Nanobody designs against a MoaD/ThiS family protein

Target, a MoaD/ThiS family protein from Poribacteria bacterium (possibly one domain of it): MMNIQIKLFASLSKFLPEGAKGKEALLSVPEEITIRGVLEQLGVPAKMAQLIMVNGVRRGLDYVLQEGDLLSIFPPIAGG

Starting nanobody, numbered sequentially along the chain: EVQLVESGGGLVQAGGSLRLSCVASGITLSGRTLAWYRQPPGNERDWVATINRHGTAYADSVKGRFTVSRDNAKNTLYLQMNSLEPEDTATYYCWDVANGIWGQGTLVTVSS

Predicted complex (target, then binder):
Amino acid sequence: MMNIQIKLFASLSKFLPEGAKGKEALLSVPEEITIRGVLEQLGVPAKMAQLIMVNGVRRGLDYVLQEGDLLSIFPPIAGG
Amino acid sequence: EVQLVESGGGLVQAGGSLRLSCVASGITLSGRTLAWYRQPPGNERDWVATINRHGTAYADSVKGRFTVSRDNAKNTLYLQMNSLEPEDTATYYCWDVANGIWGQGTLVTVSS
Repeated sequence: MMNIQIKLFASLSKFLPEGAKGKEALLSVPEEITIRGVLEQLGVPAKMAQLIMVNGVRRGLDYVLQEGDLLSIFPPIAGG
Repeated sequence: EVQLVESGGGLVQAGGSLRLSCVASGITLSGRTLAWYRQPPGNERDWVATINRHGTAYADSVKGRFTVSRDNAKNTLYLQMNSLEPEDTATYYCWDVANGIWGQGTLVTVSS
């Protein structure tokens, strides 16, 4: 198991699990999980993940996460 | 202490059905994000299904055949598995996303 931090923006915040702090949660996830795997675990449809950032760098759904990564996901609607 | 205990696994013929249960203690399952995973022999754990307070999601390989649900009165998560195939053979685990906790697993074997 490893820990990542996730931020889900705008309408995506409804997919955060119990105990989330605002738009953020600390997740314990399997080693070598992909971003797609995190979305699956949370029940987030892939089409709702318009922009995906890991540690400030844009990544695709098949990116393999590392211990301590900050994963930020933005929905299709613009900032607002 | 939070614990998850899976049950309901067994040997079943292809085309058959099983219902898996995951009983929780130390937490109330109502409204929580919970998932089923499976680990085929000699392979890594694969996501099967998720239930949260907004709905359900399924892996493409199980859509239309498996249904995840919960019974809040029994504090139990279920996985109804229909039209089972040999490829569904695996140890099935339930997962509480918020606490990062697995159950012990229950073995499902589907014979052809």

All structures and binding effects described here were predicted by computation, and none was measured in a laboratory.

Design 1. Phenylalanine in place of the nanobody's Trp95, in CDR3, ranked far better than the start. Tryptophan had packed against the target's Met1, Ser28 and Gln41, and phenylalanine kept Met1 and Gln41 while giving up Ser28. The gain thus came without new contacts, perhaps because a single ring fitted this spot more easily than the bulky indole. This became the working design.

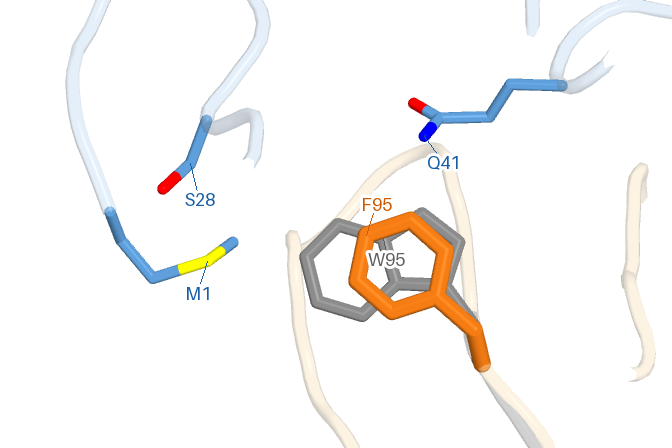
Phenylalanine in place of Trp95 near target Met1, Ser28 and Gln41, with the old side chain gray, the new one orange and target residues blue. In every panel, a dashed line is a polar contact in that particular model; the discussion ignores those that don't recur across predictions.

Design 2. Asparagine in place of both Arg32 (CDR1) and Gly100 (CDR3) was predicted to be very harmful, and neither was kept. No reliable binding pose emerged. Arg32 had packed on the target's Glu18 and formed a salt bridge with it, which neutral asparagine cannot do. Gly100 had only grazed target Met1 and Ser28, though a side chain there might have strained the loop. Either mutation could have been responsible.

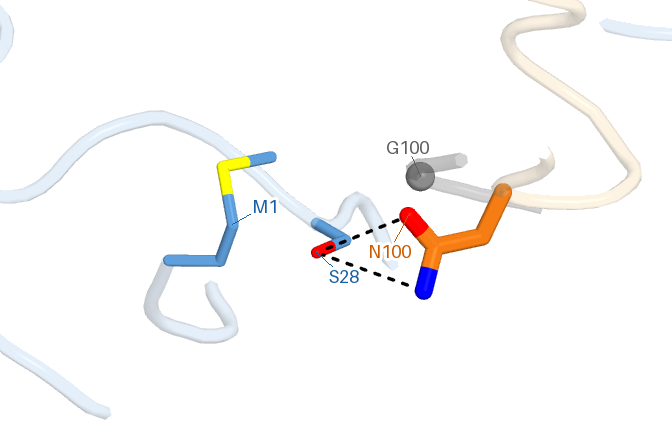
Asparagine in place of Gly100, with target Met1 and Ser28.

Design 3. With lysine in place of Thr33 (CDR1) and leucine in place of Ala57 (CDR2), predicted affinity decreased sharply, and the pair was dropped. The model could not place this nanobody with confidence. Thr33 had rested on the target's Leu42, a nonpolar neighbor that would offer little to a charged amine, while Ala57 had hardly reached target Gly43. The two effects could not be separated.

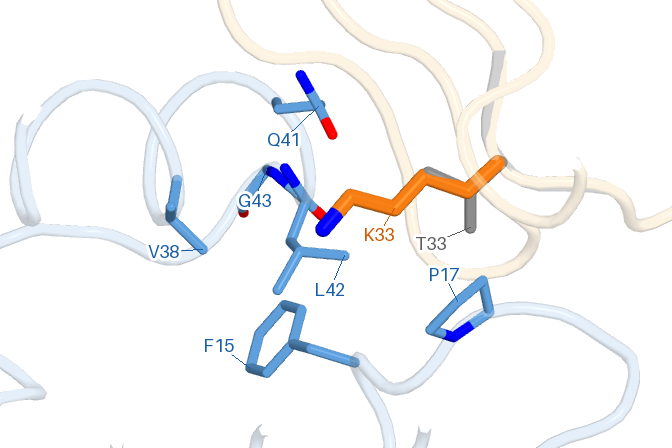
Lysine in place of Thr33, overlaid on the earlier pose, near target Pro17, Gln41 and Leu42.

Design 4. Serine in place of Ala98, in CDR3, ranked worse and was not kept. Alanine had packed against the target's Glu18, whereas serine made a hydrogen bond to that residue's backbone. A hydroxyl must shed water to form such a bond, so the exchange may have returned less than the small nonpolar contact had provided.

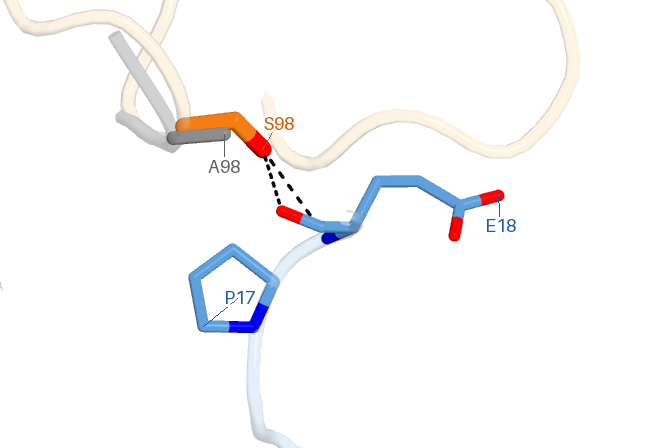
Serine in place of Ala98, with target Pro17 and Glu18.

Design 5. Serine in place of His54 (CDR2), together with tyrosine in place of Phe95, was predicted to be helpful. Histidine had packed on the target's Lys14 and hydrogen-bonded to its backbone, while serine only brushed Lys14 and Phe15. Tyrosine stayed against target Met1 and gained a hydrogen bond to the backbone of Ser28, though it lost the Gln41 packing in this model. The new bond was a plausible source of the gain, but neither mutation could be credited alone. Both entered the working design.

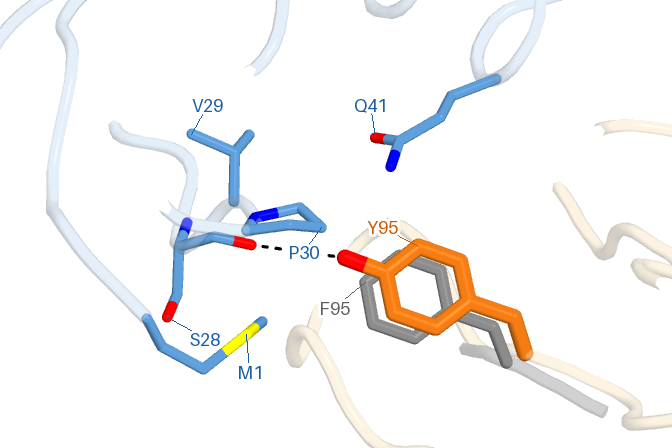
Tyrosine in place of Phe95, with target Met1, Ser28, Val29, Pro30 and Gln41.

Design 6. Tyrosine in place of Thr33 and arginine in place of Thr50 (CDR2) were together expected to reduce affinity greatly, and were discarded. No convincing complex was found. Thr33 had packed on the target's Pro17 and Leu42. Thr50 had hydrogen-bonded to the backbone of target Glu40 and Gln41 while packing on Gln41 and Gly43. Both replacements were much larger than threonine and may have lacked room.

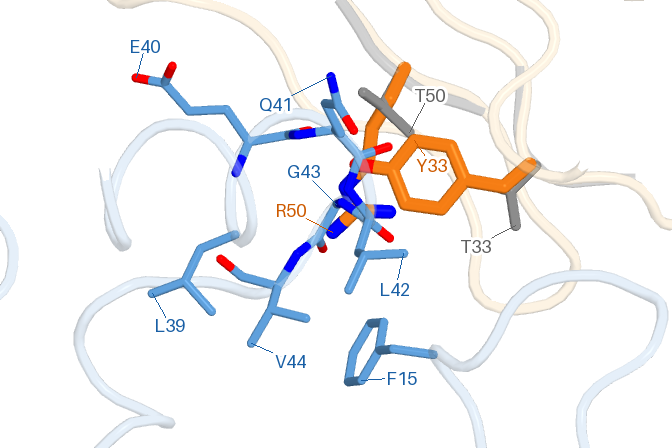
Tyrosine in place of Thr33 and arginine in place of Thr50, overlaid on the earlier pose, near target Phe15 and Leu39 through Val44.

Design 7. Isoleucine in place of Val97, in CDR3, ranked far worse, so valine stayed. It had packed against the target's Pro17 and Gln41, and with isoleucine the pose became uncertain. Because the two side chains differ by just one methylene group, the result suggested a snug site with little space to spare.

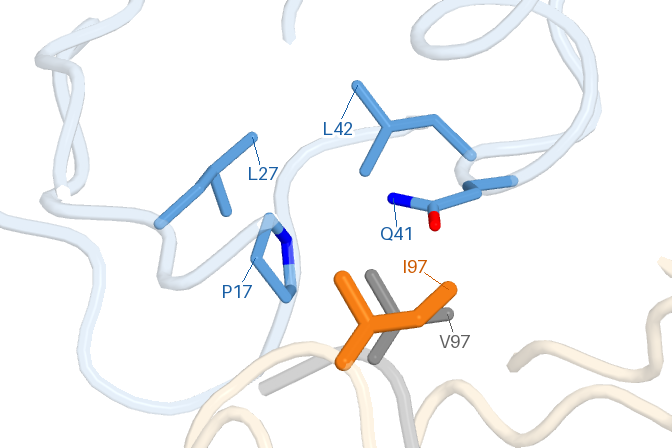
Isoleucine in place of Val97, with target Pro17, Leu27, Gln41 and Leu42.

Design 8. Predicted affinity decreased steeply with methionine in place of Thr50 and threonine in place of Ala57, and the working design was unchanged. The variant had no dependable pose. Methionine lacks the hydroxyl with which Thr50 could bond to the backbone of target Glu40 and Gln41. Ala57 had only a faint contact with target Gly43 to lose, but its replacement might also have contributed.

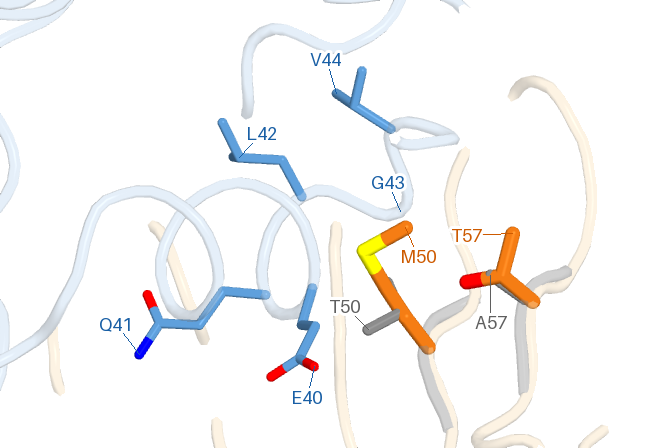
Methionine in place of Thr50 and threonine in place of Ala57, overlaid on the earlier pose, beside target Glu40 through Val44.

Design 9. Phenylalanine in place of Thr50 was predicted to be very harmful and was rejected. This mutation alone was enough to leave the binding pose unresolved. A rigid ring could not reproduce threonine's hydrogen bonds to the target's Glu40 and Gln41 backbone, and it was probably too bulky to lie against Gln41 and Gly43.

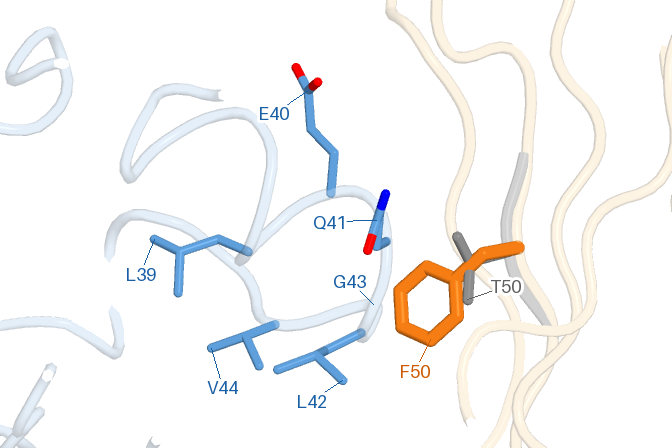
Phenylalanine in place of Thr50, overlaid on the earlier pose, beside target Leu39 through Val44.

Design 10. Methionine in place of Ala57 was expected to enhance affinity. Where alanine had scarcely met the target's Gly43, methionine packed against Glu40, Gly43, Val44 and Pro45. Its long, flexible side chain apparently settled along a largely nonpolar stretch that a methyl group could not cover. Met57 joined the working design.

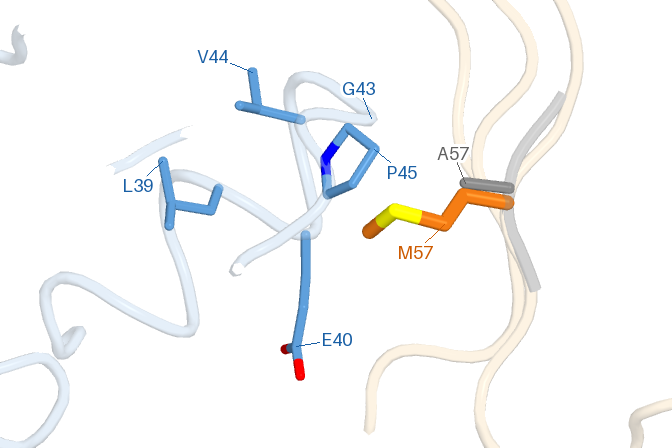
Methionine in place of Ala57, with target Leu39, Glu40, Gly43, Val44 and Pro45.

Design 11. Histidine in place of Met57 ranked far worse and was set aside. It packed on the target's Gly43 and hydrogen-bonded to its backbone, but gave up Glu40, Val44 and Pro45. Elsewhere, the nanobody's Tyr37 lost its hydrogen bond to target Gln41, and Tyr95 lost the packing on Gln41 that it showed in the working design. The stiff, polar ring may have shifted the whole interface, at a cost that one new bond did not cover.

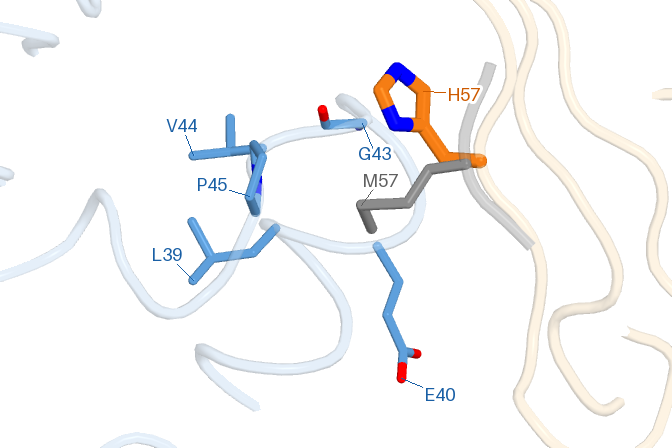
Histidine in place of Met57, with target Leu39, Glu40, Gly43, Val44 and Pro45.

Design 12. With tryptophan in place of Tyr95, predicted affinity decreased, and tyrosine was retained. Both rings packed on the target's Met1 and Gln41, but only tyrosine made the hydrogen bond to the backbone of Ser28. Together with design 1, this suggested that the site preferred a single ring and could make use of a hydroxyl at its tip.

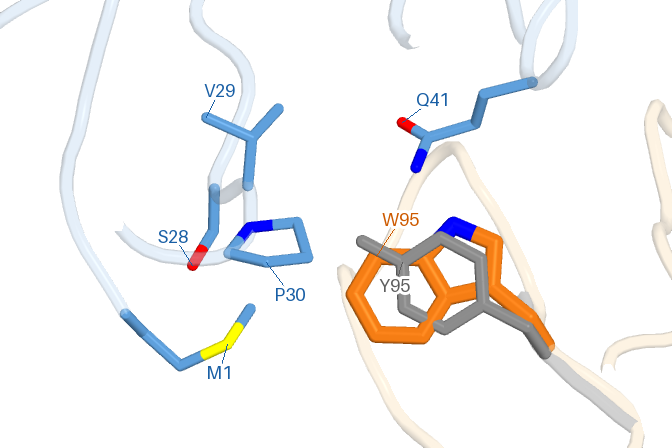
Tryptophan in place of Tyr95, with target Met1, Ser28, Val29, Pro30 and Gln41.

Design 13. Asparagine in place of Thr50, combined with leucine in place of Gly100, was expected to reduce affinity markedly. Neither was carried forward, and no clear pose was obtained. Asparagine can form hydrogen bonds, but its shape may not have matched the target's Glu40 and Gln41 backbone as threonine's did. Leucine also added bulk where glycine had just skimmed target Met1 and Ser28, so the cause remained ambiguous.

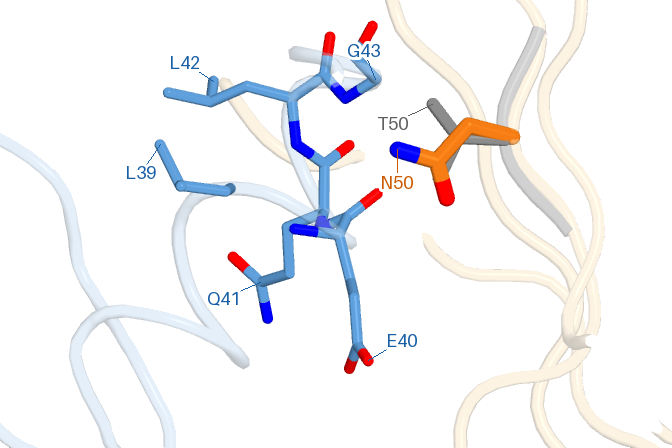
Asparagine in place of Thr50, overlaid on the earlier pose, beside target Leu39 through Gly43.

Design 14. Tyrosine in place of Thr50 ranked far worse and was dropped. Like phenylalanine, it gave no trustworthy pose. Tyrosine does carry a hydroxyl, but at the far end of a ring, presumably too far out to take over the bonds to the target's Glu40 and Gln41 backbone.

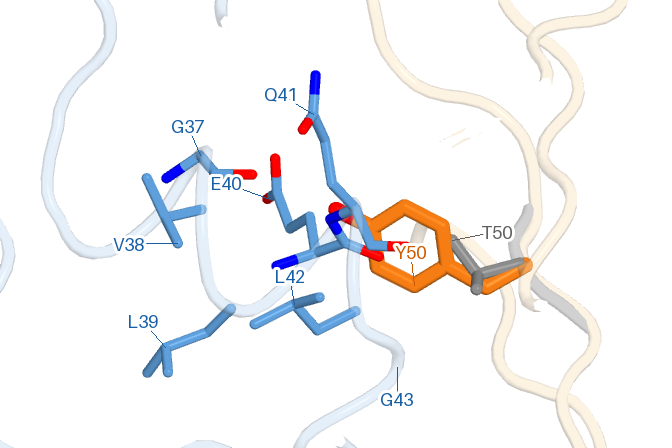
Tyrosine in place of Thr50, overlaid on the earlier pose, beside target Gly37 through Gly43.

Design 15. The pairing of valine in place of Thr33 and arginine in place of Thr50 was predicted to be very harmful, and both threonines stayed. The nanobody's position on the target was again uncertain. Valine has nearly the shape of threonine and might have preserved the packing on target Leu42. Arginine was the likelier cause, given the single mutations at position 50, although this design did not isolate it.

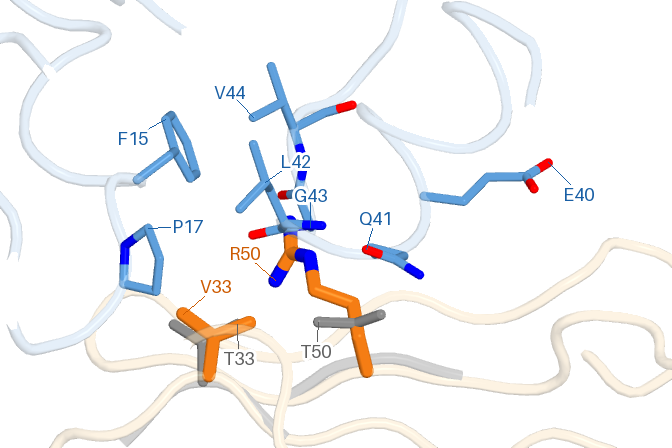
Arginine in place of Thr50 and valine in place of Thr33, overlaid on the earlier pose, near target Phe15, Pro17 and Glu40 through Val44.

Design 16. Asparagine in place of Thr33 and aspartate in place of Gly100 ranked far worse and were not adopted. No well-defined complex was predicted. An amide may have packed on the target's Leu42 less well than threonine, and aspartate brought both a side chain and a charge to a spot that had only lightly touched target Met1 and Ser28. Their separate effects were unknown.

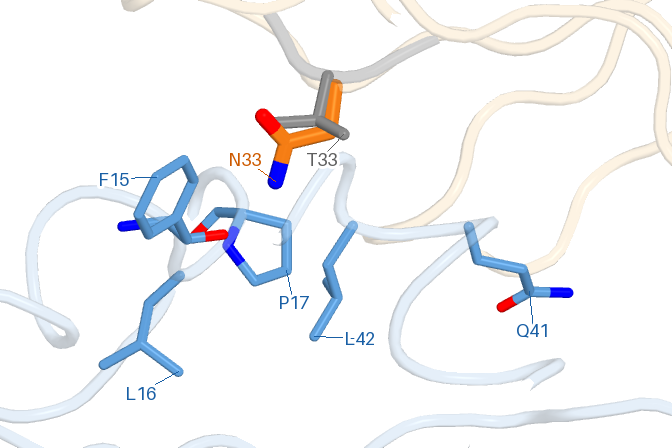
Asparagine in place of Thr33, overlaid on the earlier pose, near target Phe15, Pro17, Gln41 and Leu42.

Design 17. Aspartate in place of Met57 caused a large decrease in predicted affinity, and methionine was kept. The model found no credible pose. A short, charged side chain was unlikely to replace methionine's packing on the target's Gly43, Val44 and Pro45, and it may also have been repelled by target Glu40.

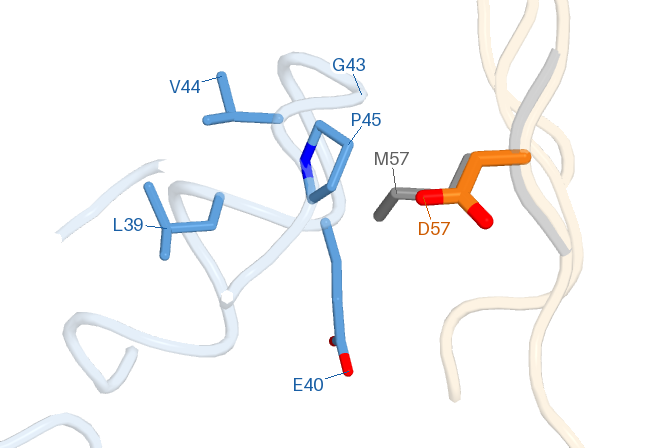
Aspartate in place of Met57, overlaid on the earlier pose, near target Glu40, Gly43, Val44 and Pro45.

Design 18. Isoleucine in place of Val97, now alongside Met57, was expected to reduce affinity greatly and was not kept. This time a pose was obtained, with isoleucine packing on the target's Pro17 and Gln41 just as valine had. The contacts did not explain the loss, though a tight fit would be consistent with both this result and design 7.

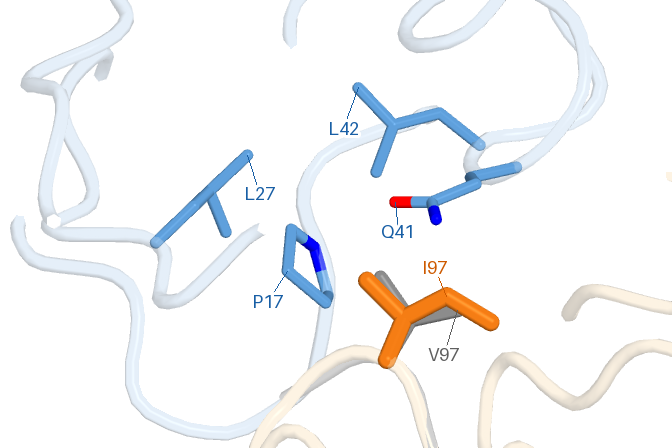
Isoleucine in place of Val97, with target Pro17, Leu27, Gln41 and Leu42.

The best nanobody overall was design 10, which ranked far better than the start and had a confidently predicted interface. It carried serine in place of His54, methionine in place of Ala57 and tyrosine in place of Trp95.

Final sequence: EVQLVESGGGLVQAGGSLRLSCVASGITLSGRTLAWYRQPPGNERDWVATINRSGTMYADSVKGRFTVSRDNAKNTLYLQMNSLEPEDTATYYCYDVANGIWGQGTLVTVSS

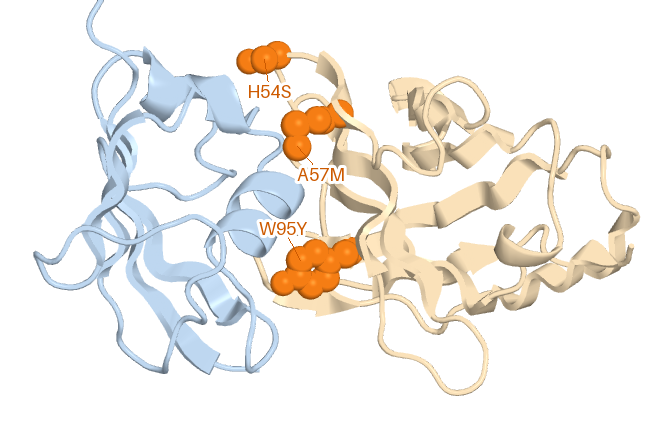
The final complex, with the target pale blue, the nanobody pale orange and the side chains that differ from the start as orange spheres.

The predictions favored a binder centered on the target's Glu40 through Gly43. In the nanobody, Trp47 and Thr50 hydrogen-bonded to the Glu40 backbone, Thr50 and Tyr37 to Gln41, and Asn52 to the Leu42 backbone. Position 50 appeared to need threonine's small size and close-held hydroxyl. Aromatic rings there were predicted to be very harmful, and every pair of mutations that replaced it also ranked far worse.

Around this center, the predictions favored flexible, nonpolar methionine at nanobody position 57, lying along target Glu40, Gly43, Val44 and Pro45, over alanine and especially over histidine or aspartate. At position 95 they favored a single aromatic ring over tryptophan, with tyrosine packing on target Met1 and Gln41 and bonding to the Ser28 backbone. Small nonpolar side chains suited the rest of the CDR3 contact: valine rather than isoleucine at 97, against target Pro17 and Gln41, and alanine rather than serine at 98, against target Glu18.

Target Glu18 also packed with the nanobody's Arg32 and, in the final model, formed a salt bridge with its Arg53. Arg32, Thr33 and Gly100 were changed only in pairs of mutations, all of which ranked far worse, so keeping them was the cautious choice. Overall, the predictions favored extending packing where there was room, and disfavored adding bulk at close contacts or trading packing for a lone hydrogen bond.